# Minibinder design against ribosomal protein uS10

The target was small ribosomal subunit protein uS10 from Lachnoclostridium phytofermentans.

Target sequence: MANQVMRITLKAYDHHLIDASAGKIIETVKKTGSKVSGPVPLPTKKEIVTVLRAVHKYKDSREQFEQRTHKRLIDIIAPTQKTVDALSRLEMPAGVYIDIKMKAK

Starting binder: GPDIERLERAVERARREVERRPDSEEAREALAIAERQLKFAKRRPPSQLPFALRLVEALIALVENQ

Predicted structure:
Amino acid sequence: MANQVMRITLKAYDHHLIDASAGKIIETVKKTGSKVSGPVPLPTKKEIVTVLRAVHKYKDSREQFEQRTHKRLIDIIAPTQKTVDALSRLEMPAGVYIDIKMKAK
Amino acid sequence: GPDIERLERAVERARREVERRPDSEEAREALAIAERQLKFAKRRPPSQLPFALRLVEALIALVENQ
């Protein structure tokens, strides 16, 4: 049976928040004895968000601002149940989106 | 919501694994974690897909493959 890898993808608008969250995950994984790879910074997604400012019949006003989505990738190699239980007890801050996929190595 | 339904299904998967392997500490612990997370989720509407849901699903998959 191939070893499994747990791939965690972090996304956030605040790079300080995503780096702190990634650090907490990695620290927890290491404390439980599982091997970890990362965090790998992935390309930042940039979006231009245009909002219309409608203040009483004024429709020409537009504001544009850039939203940056920071991404980090963490792989946990052959995670144990101890590792997953420890991760489940972490409280992640609002504003960090986390996706987890299990991969065969 | 759909996150609650997924978590309920995860709890049911964990229960079946305990029935299949009654001596497995790992299966019993996975069920306890899933039930705890379901209880919390019913009291807090999520604004994002919760980290705990994804972890519970991954945990059950690990236990099923042992």

All structures and rankings here were predicted by computation, and none was measured.

## I33A/V63N

The starting binder had no reliable placement on the target, so its I33 (helix 2) and V63 (helix 3) had no assignable contacts. The candidate ranked worse. It too lacked a dependable pose, leaving the decline unexplained.

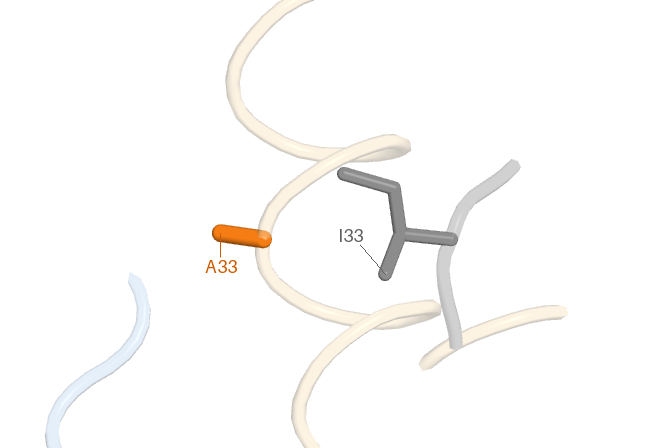
I33A, with no target residue near enough to draw; close-ups show old side chains gray, new ones orange and target residues blue. Throughout, dashed lines are the polar contacts of just the one model drawn; the text goes by what most predictions agree on, which may be fewer bonds.

## E26F/E29L

Two helix 2 glutamates of the still unplaced binder became hydrophobic. This candidate ranked far better and became the parent. F26 lay against target M1, and L29 against target Q81 and V84. Nonpolar side chains cost less to bury than charges, which probably helped the helix settle, though neither substitution was tested alone.

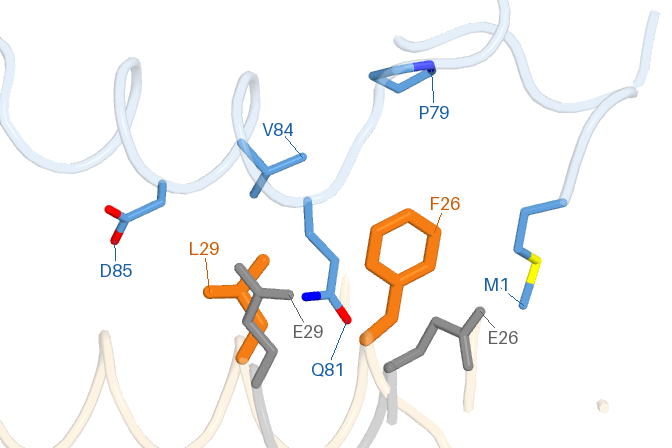
E26F/E29L with target M1, Q81 and V84.

## F51Y/L62F

On binder helix 3, F51 sat in a hydrophobic pocket of target L87, L90, M92, I98 and I100, while L62 touched target Q4 and M102. The ranking hardly moved, and the parent stayed. Y51 hydrogen-bonded to the target's L87 backbone but lost L90, and F62 additionally reached target K103 and A104. Opposing effects may have cancelled.

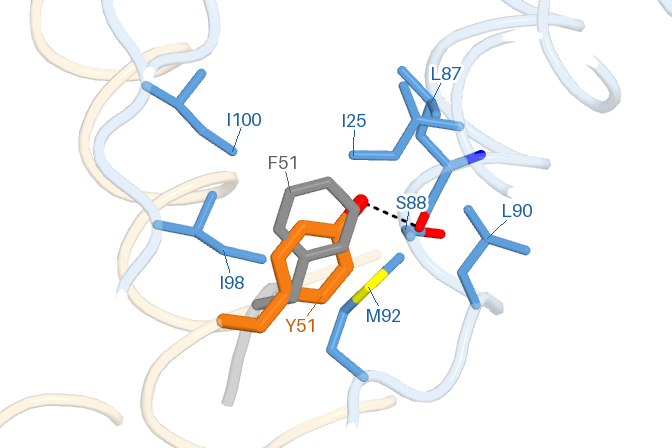
F51Y among target L87, L90, M92 and I98.

## R54K/L62F

L62F returned with a substitution at R54 (helix 3), which touched target Y97 and I100 and hydrogen-bonded to Y97 and the I98 backbone. The pair ranked better and was carried forward. K54 gave up Y97, while F62 again extended to target K103 and A104. The ring's wider coverage of that strand was a plausible, but not isolated, cause.

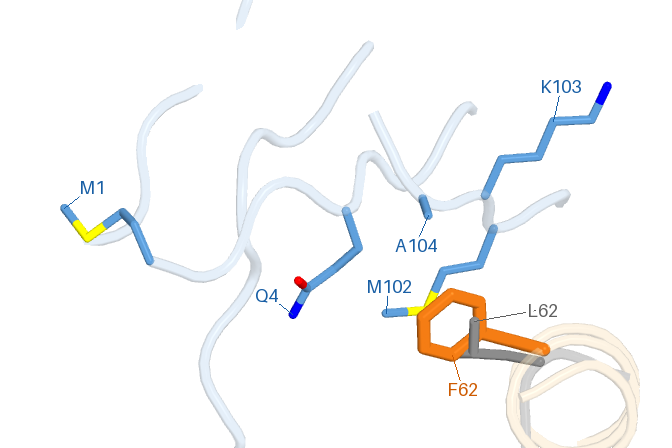
L62F beside target Q4, M102, K103 and A104.

## P2R/F51Y

Binder P2 (helix 1) had no lasting target contact, while F51's pocket now included target I25. The result ranked worse. R2 found no partner, and Y51 bonded to the target's L87 backbone but lost I25. Burying a hydroxyl may have cost more than that bond and a new salt bridge from K54 to target D99 repaid.

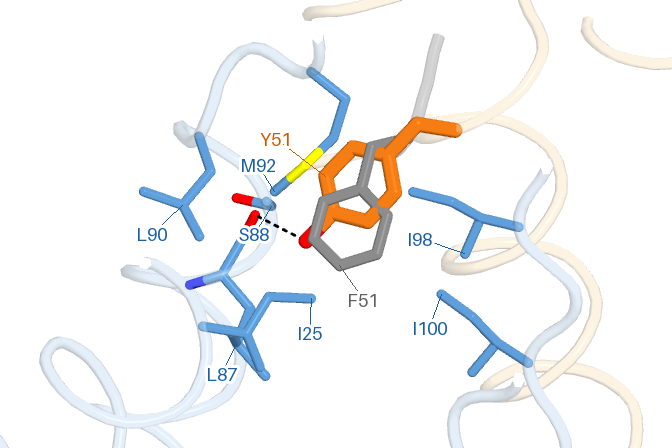
F51Y with target I25, L87 and I100.

## A27Y/F51Y

Tyrosines replaced the binder's pocket-filling F51 and A27, a helix 2 residue without a steady partner. This candidate also ranked worse. Y27 engaged nothing, and Y51 made its backbone bond but lost packing against target I25 and L87, suggesting a poorer seat for the ring.

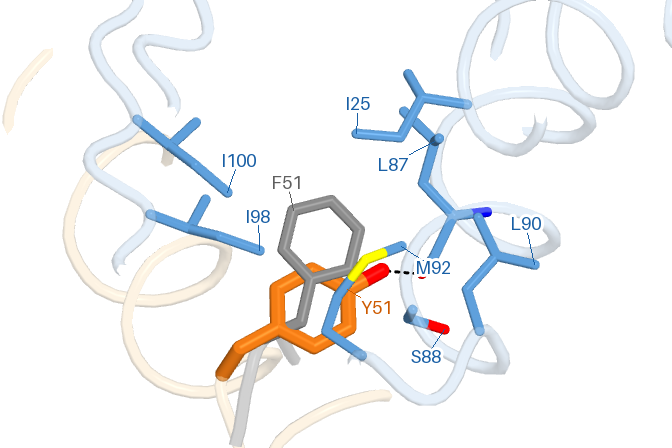
F51Y near target I25, L87 and L90.

## A32R/F51Y

Binder A32 (helix 2), which held no target contact, changed along with the pocket residue. The candidate ranked below the parent. R32 only grazed target Q81 and D85. Y51 lost target I25 and L87 with no hydrogen bond in return, a likely source of the decline.

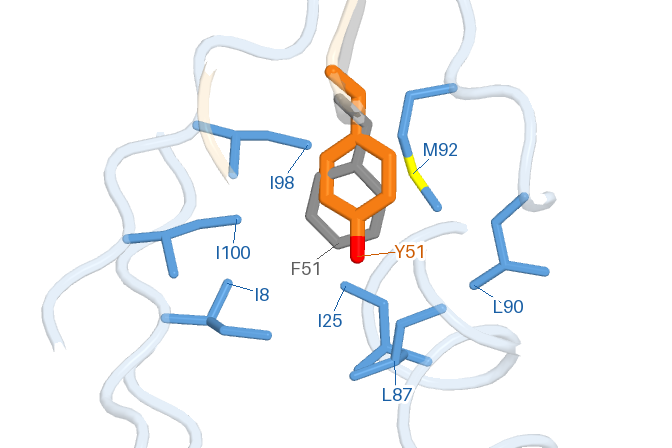
F51Y among target I8, I25 and L87.

## S47A/F51Y

Here the pocket substitution came with one at S47, a binder loop residue with no stable contact. The ranking was slightly worse. A47 stayed unengaged, and Y51 again traded packing on target I25 and L87 for the backbone bond. New contacts from binder Q48 to target E91 and M92 may have softened the loss.

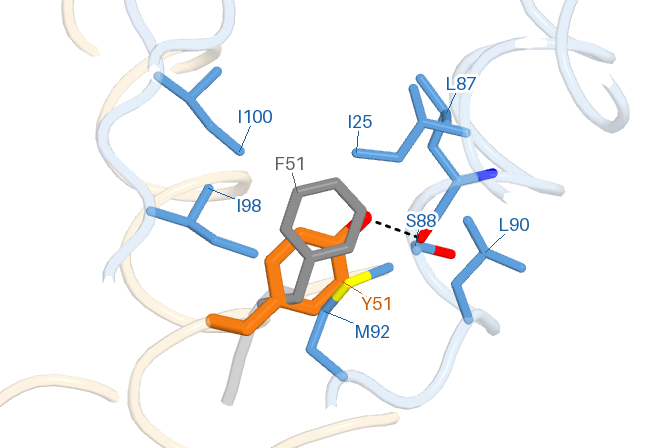
F51Y beside target I25, L87 and M92.

## F40R/F51Y

Unlike the buried F51, binder F40 (helix 2) had no regular target partner. Replacing both left the ranking about level and the parent in place. R40 formed a salt bridge with target E91, perhaps offsetting Y51, which once more lost target I25.

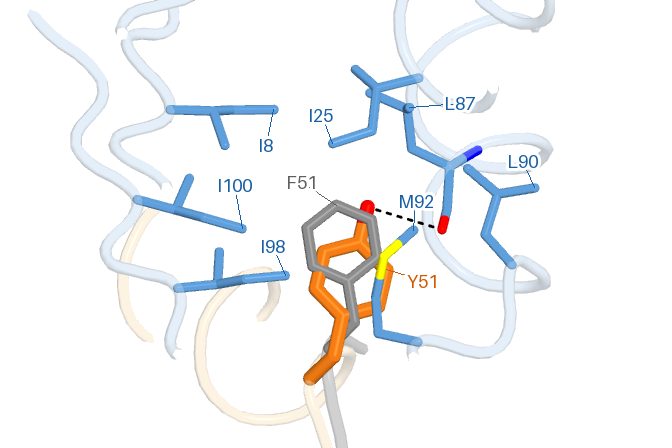
F51Y with target I8, I25 and L90.

## E5R/A32R/F51Y

Arginines replaced binder E5 (helix 1) and A32, neither steadily touching the target, and tyrosine replaced the pocket phenylalanine. The combination ranked worse. R5 had no partner, although R32 hydrogen-bonded to target Q81 and Y51 to the target's L87 backbone. Those bonds apparently could not compensate for lost packing, including that on target I25.

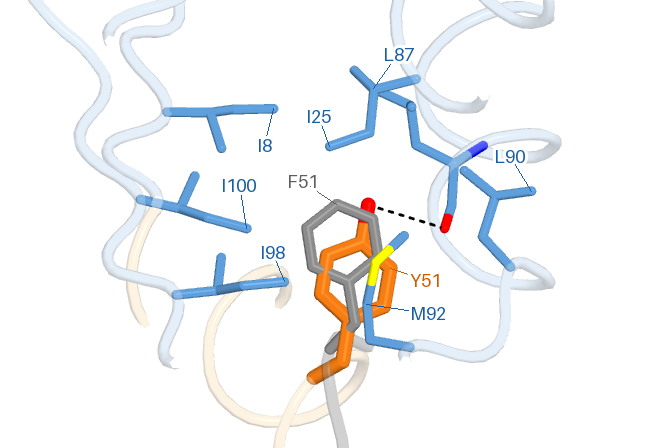
F51Y near target I25, L87 and I98.

## I33Q/K54I

Binder I33 rested on target S88, while K54 touched target I100 and bonded to the I98 backbone. This candidate ranked far worse. Q33 shifted to target V84, and I54 kept I100 but had no amine for the bond. Binder R36 also lost target S88 and R89, so disturbed helix 2 packing, the missing backbone bond or both could have been responsible.

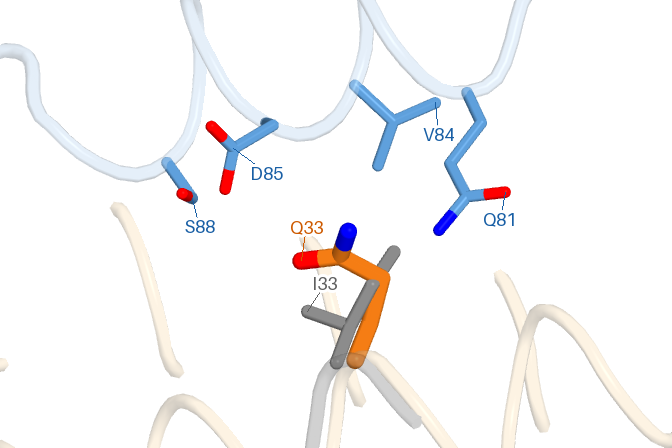
I33Q with target Q81, V84, D85 and S88.

## K39R/R44L/Q48M

Binder K39 (helix 2) and R44 (loop) had no persistent contacts, and Q48 (helix 3) brushed target M92, P93 and A94. The candidate ranked worse. R39 and L44 remained unengaged, and M48 grazed target E91. Binder A52 lost target S88, but these small changes offered no clear explanation.

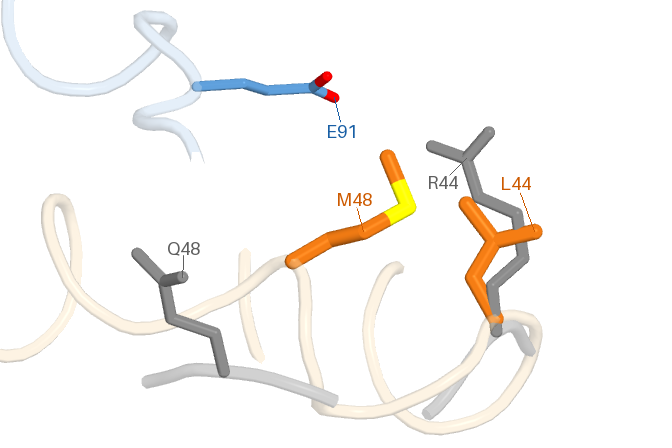
R44L/Q48M with target E91.

## R36Q/F51L/A58W

Binder R36 (helix 2) made a salt bridge to target D85 and a hydrogen bond to S88, despite lying against the target's like-charged R89. F51 filled the pocket, and A58 (helix 3) touched target I100 and K101. A far worse ranking followed. Q36 disengaged, and L51 kept only target I98. W58 added target M6, P79 and M102 and a K101 backbone bond, but losing two likely anchors seemed to outweigh this.

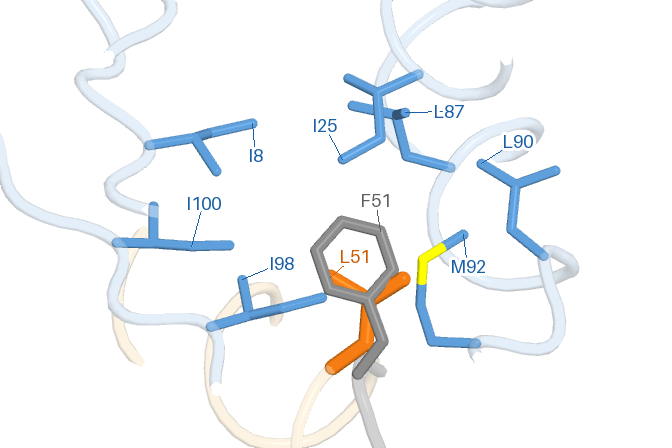
F51L among target I25, L87, M92 and I98.

## I4V/E8R/F40R

Binder I4 and E8 (helix 1), like F40, lacked steady target contacts. This candidate ranked slightly better and became the parent. Of the new residues only R40 reached the target, pairing with its E91. That charge complementarity was the likeliest contribution, though indirect helix 1 effects remained possible.

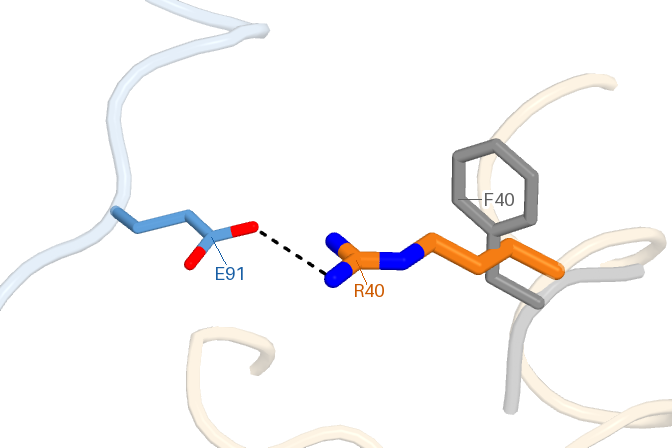
F40R beside target E91.

## Q37T/Q48R

Binder Q37 (helix 2) skimmed target S88, and Q48 skimmed target M92. With the ranking essentially unchanged, neither substitution was kept. T37 had no partner, while R48 bonded to the target's M92 backbone and met P93 and A94. Lost contacts from binder E25 to target Q81, and F51 to target I25, may have balanced this.

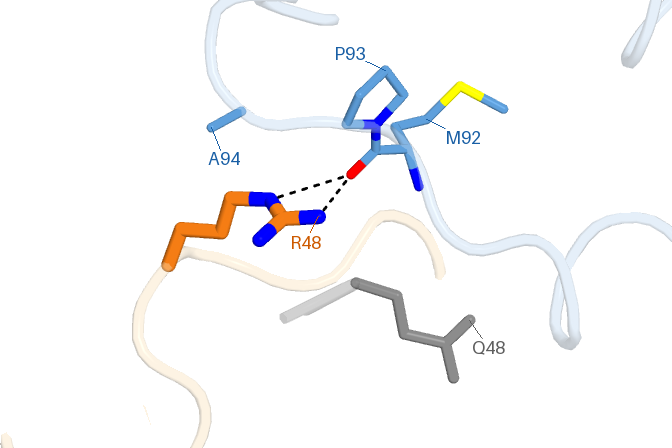
Q48R with target M92, P93 and A94.

## F26I/F51W

Binder F26 covered target M1, Q4 and M102, and F51's pocket now extended to target I8. The candidate ranked about even with the parent, which stayed. I26 lost M102, whereas W51 kept every pocket contact and bonded to the target's L87 backbone. The pocket apparently accommodated the larger ring, although binder R40's salt bridge disappeared.

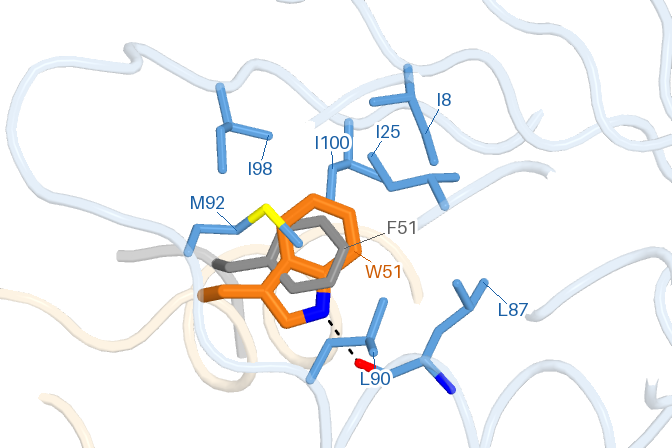
F51W among target I8, I25, L87 and I100.

## S47A/Q48M/K54R

Binder S47 was unengaged, Q48 brushed target M92, and K54 leaned on target I100. The ranking held steady, and nothing was adopted. A47 found no partner, M48 grazed target A94, and R54 kept I100 while bonding to the target's I98 backbone. Either basic residue seemed acceptable at 54, pointing indirectly to L62F for the earlier gain.

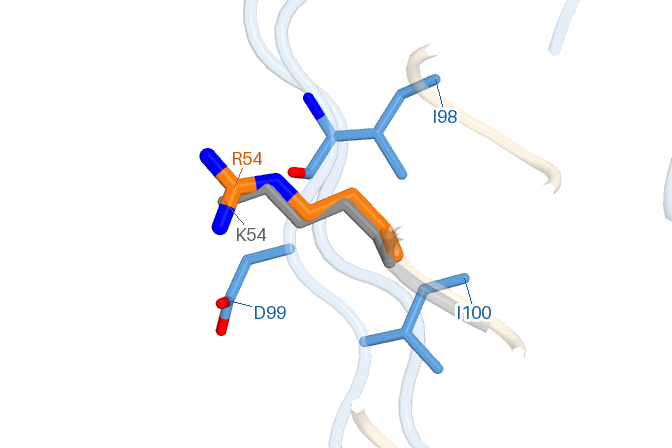
K54R beside target I98, D99 and I100.

## P2R/F51Y on the R40 parent

The binder's unengaged P2 and buried F51 were substituted again. The pair ranked worse. R2 still had no partner, and Y51 made its backbone bond but lost target I8 and I25, again suggesting that the hydroxyl suited this nonpolar pocket poorly.

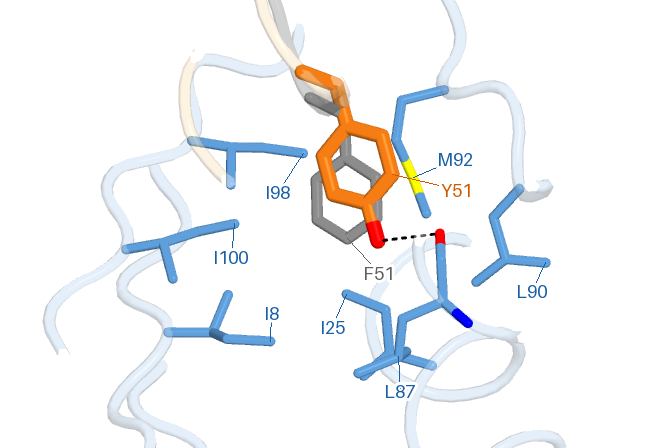
F51Y with target I8, I25 and L87.

## I4V/E8R/E26F/E29L/F40R/R54K/L62F

The best design carried these substitutions, ranked far better than the start and had a confidently predicted interface.

Final binder: GPDVERLRRAVERARREVERRPDSEFARLALAIAERQLKRAKRRPPSQLPFALKLVEALIAFVENQ

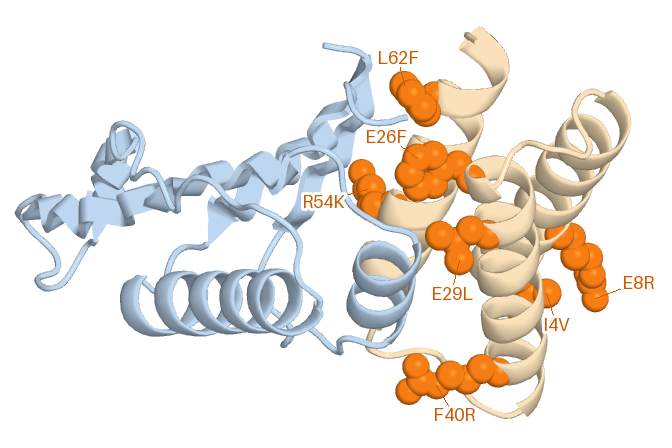
The final complex, with the target pale blue, the binder pale orange and substituted side chains as orange spheres.

## What the predictions favored

The predictions favored a hydrophobic face on binder helix 3, with F51 in the pocket of target I8, I25, L87, L90, M92, I98 and I100. Binder L55, A58 and L59 continued that face, and aromatic F62 covered target Q4 and M102 through A104. On helix 2, they favored nonpolar residues at 26, 29 and 33, and arginines at 36 and 40 opposite target D85 and E91. Lysine or arginine suited binder position 54, and tryptophan at 51 appeared tolerated.

They argued against tyrosine at 51, which never appeared in an improved candidate despite usually adding a hydrogen bond. The largest setbacks, I33Q/K54I and R36Q/F51L/A58W, each disturbed both packing and polar bonds. Adding arginine without a target partner showed no consistent benefit.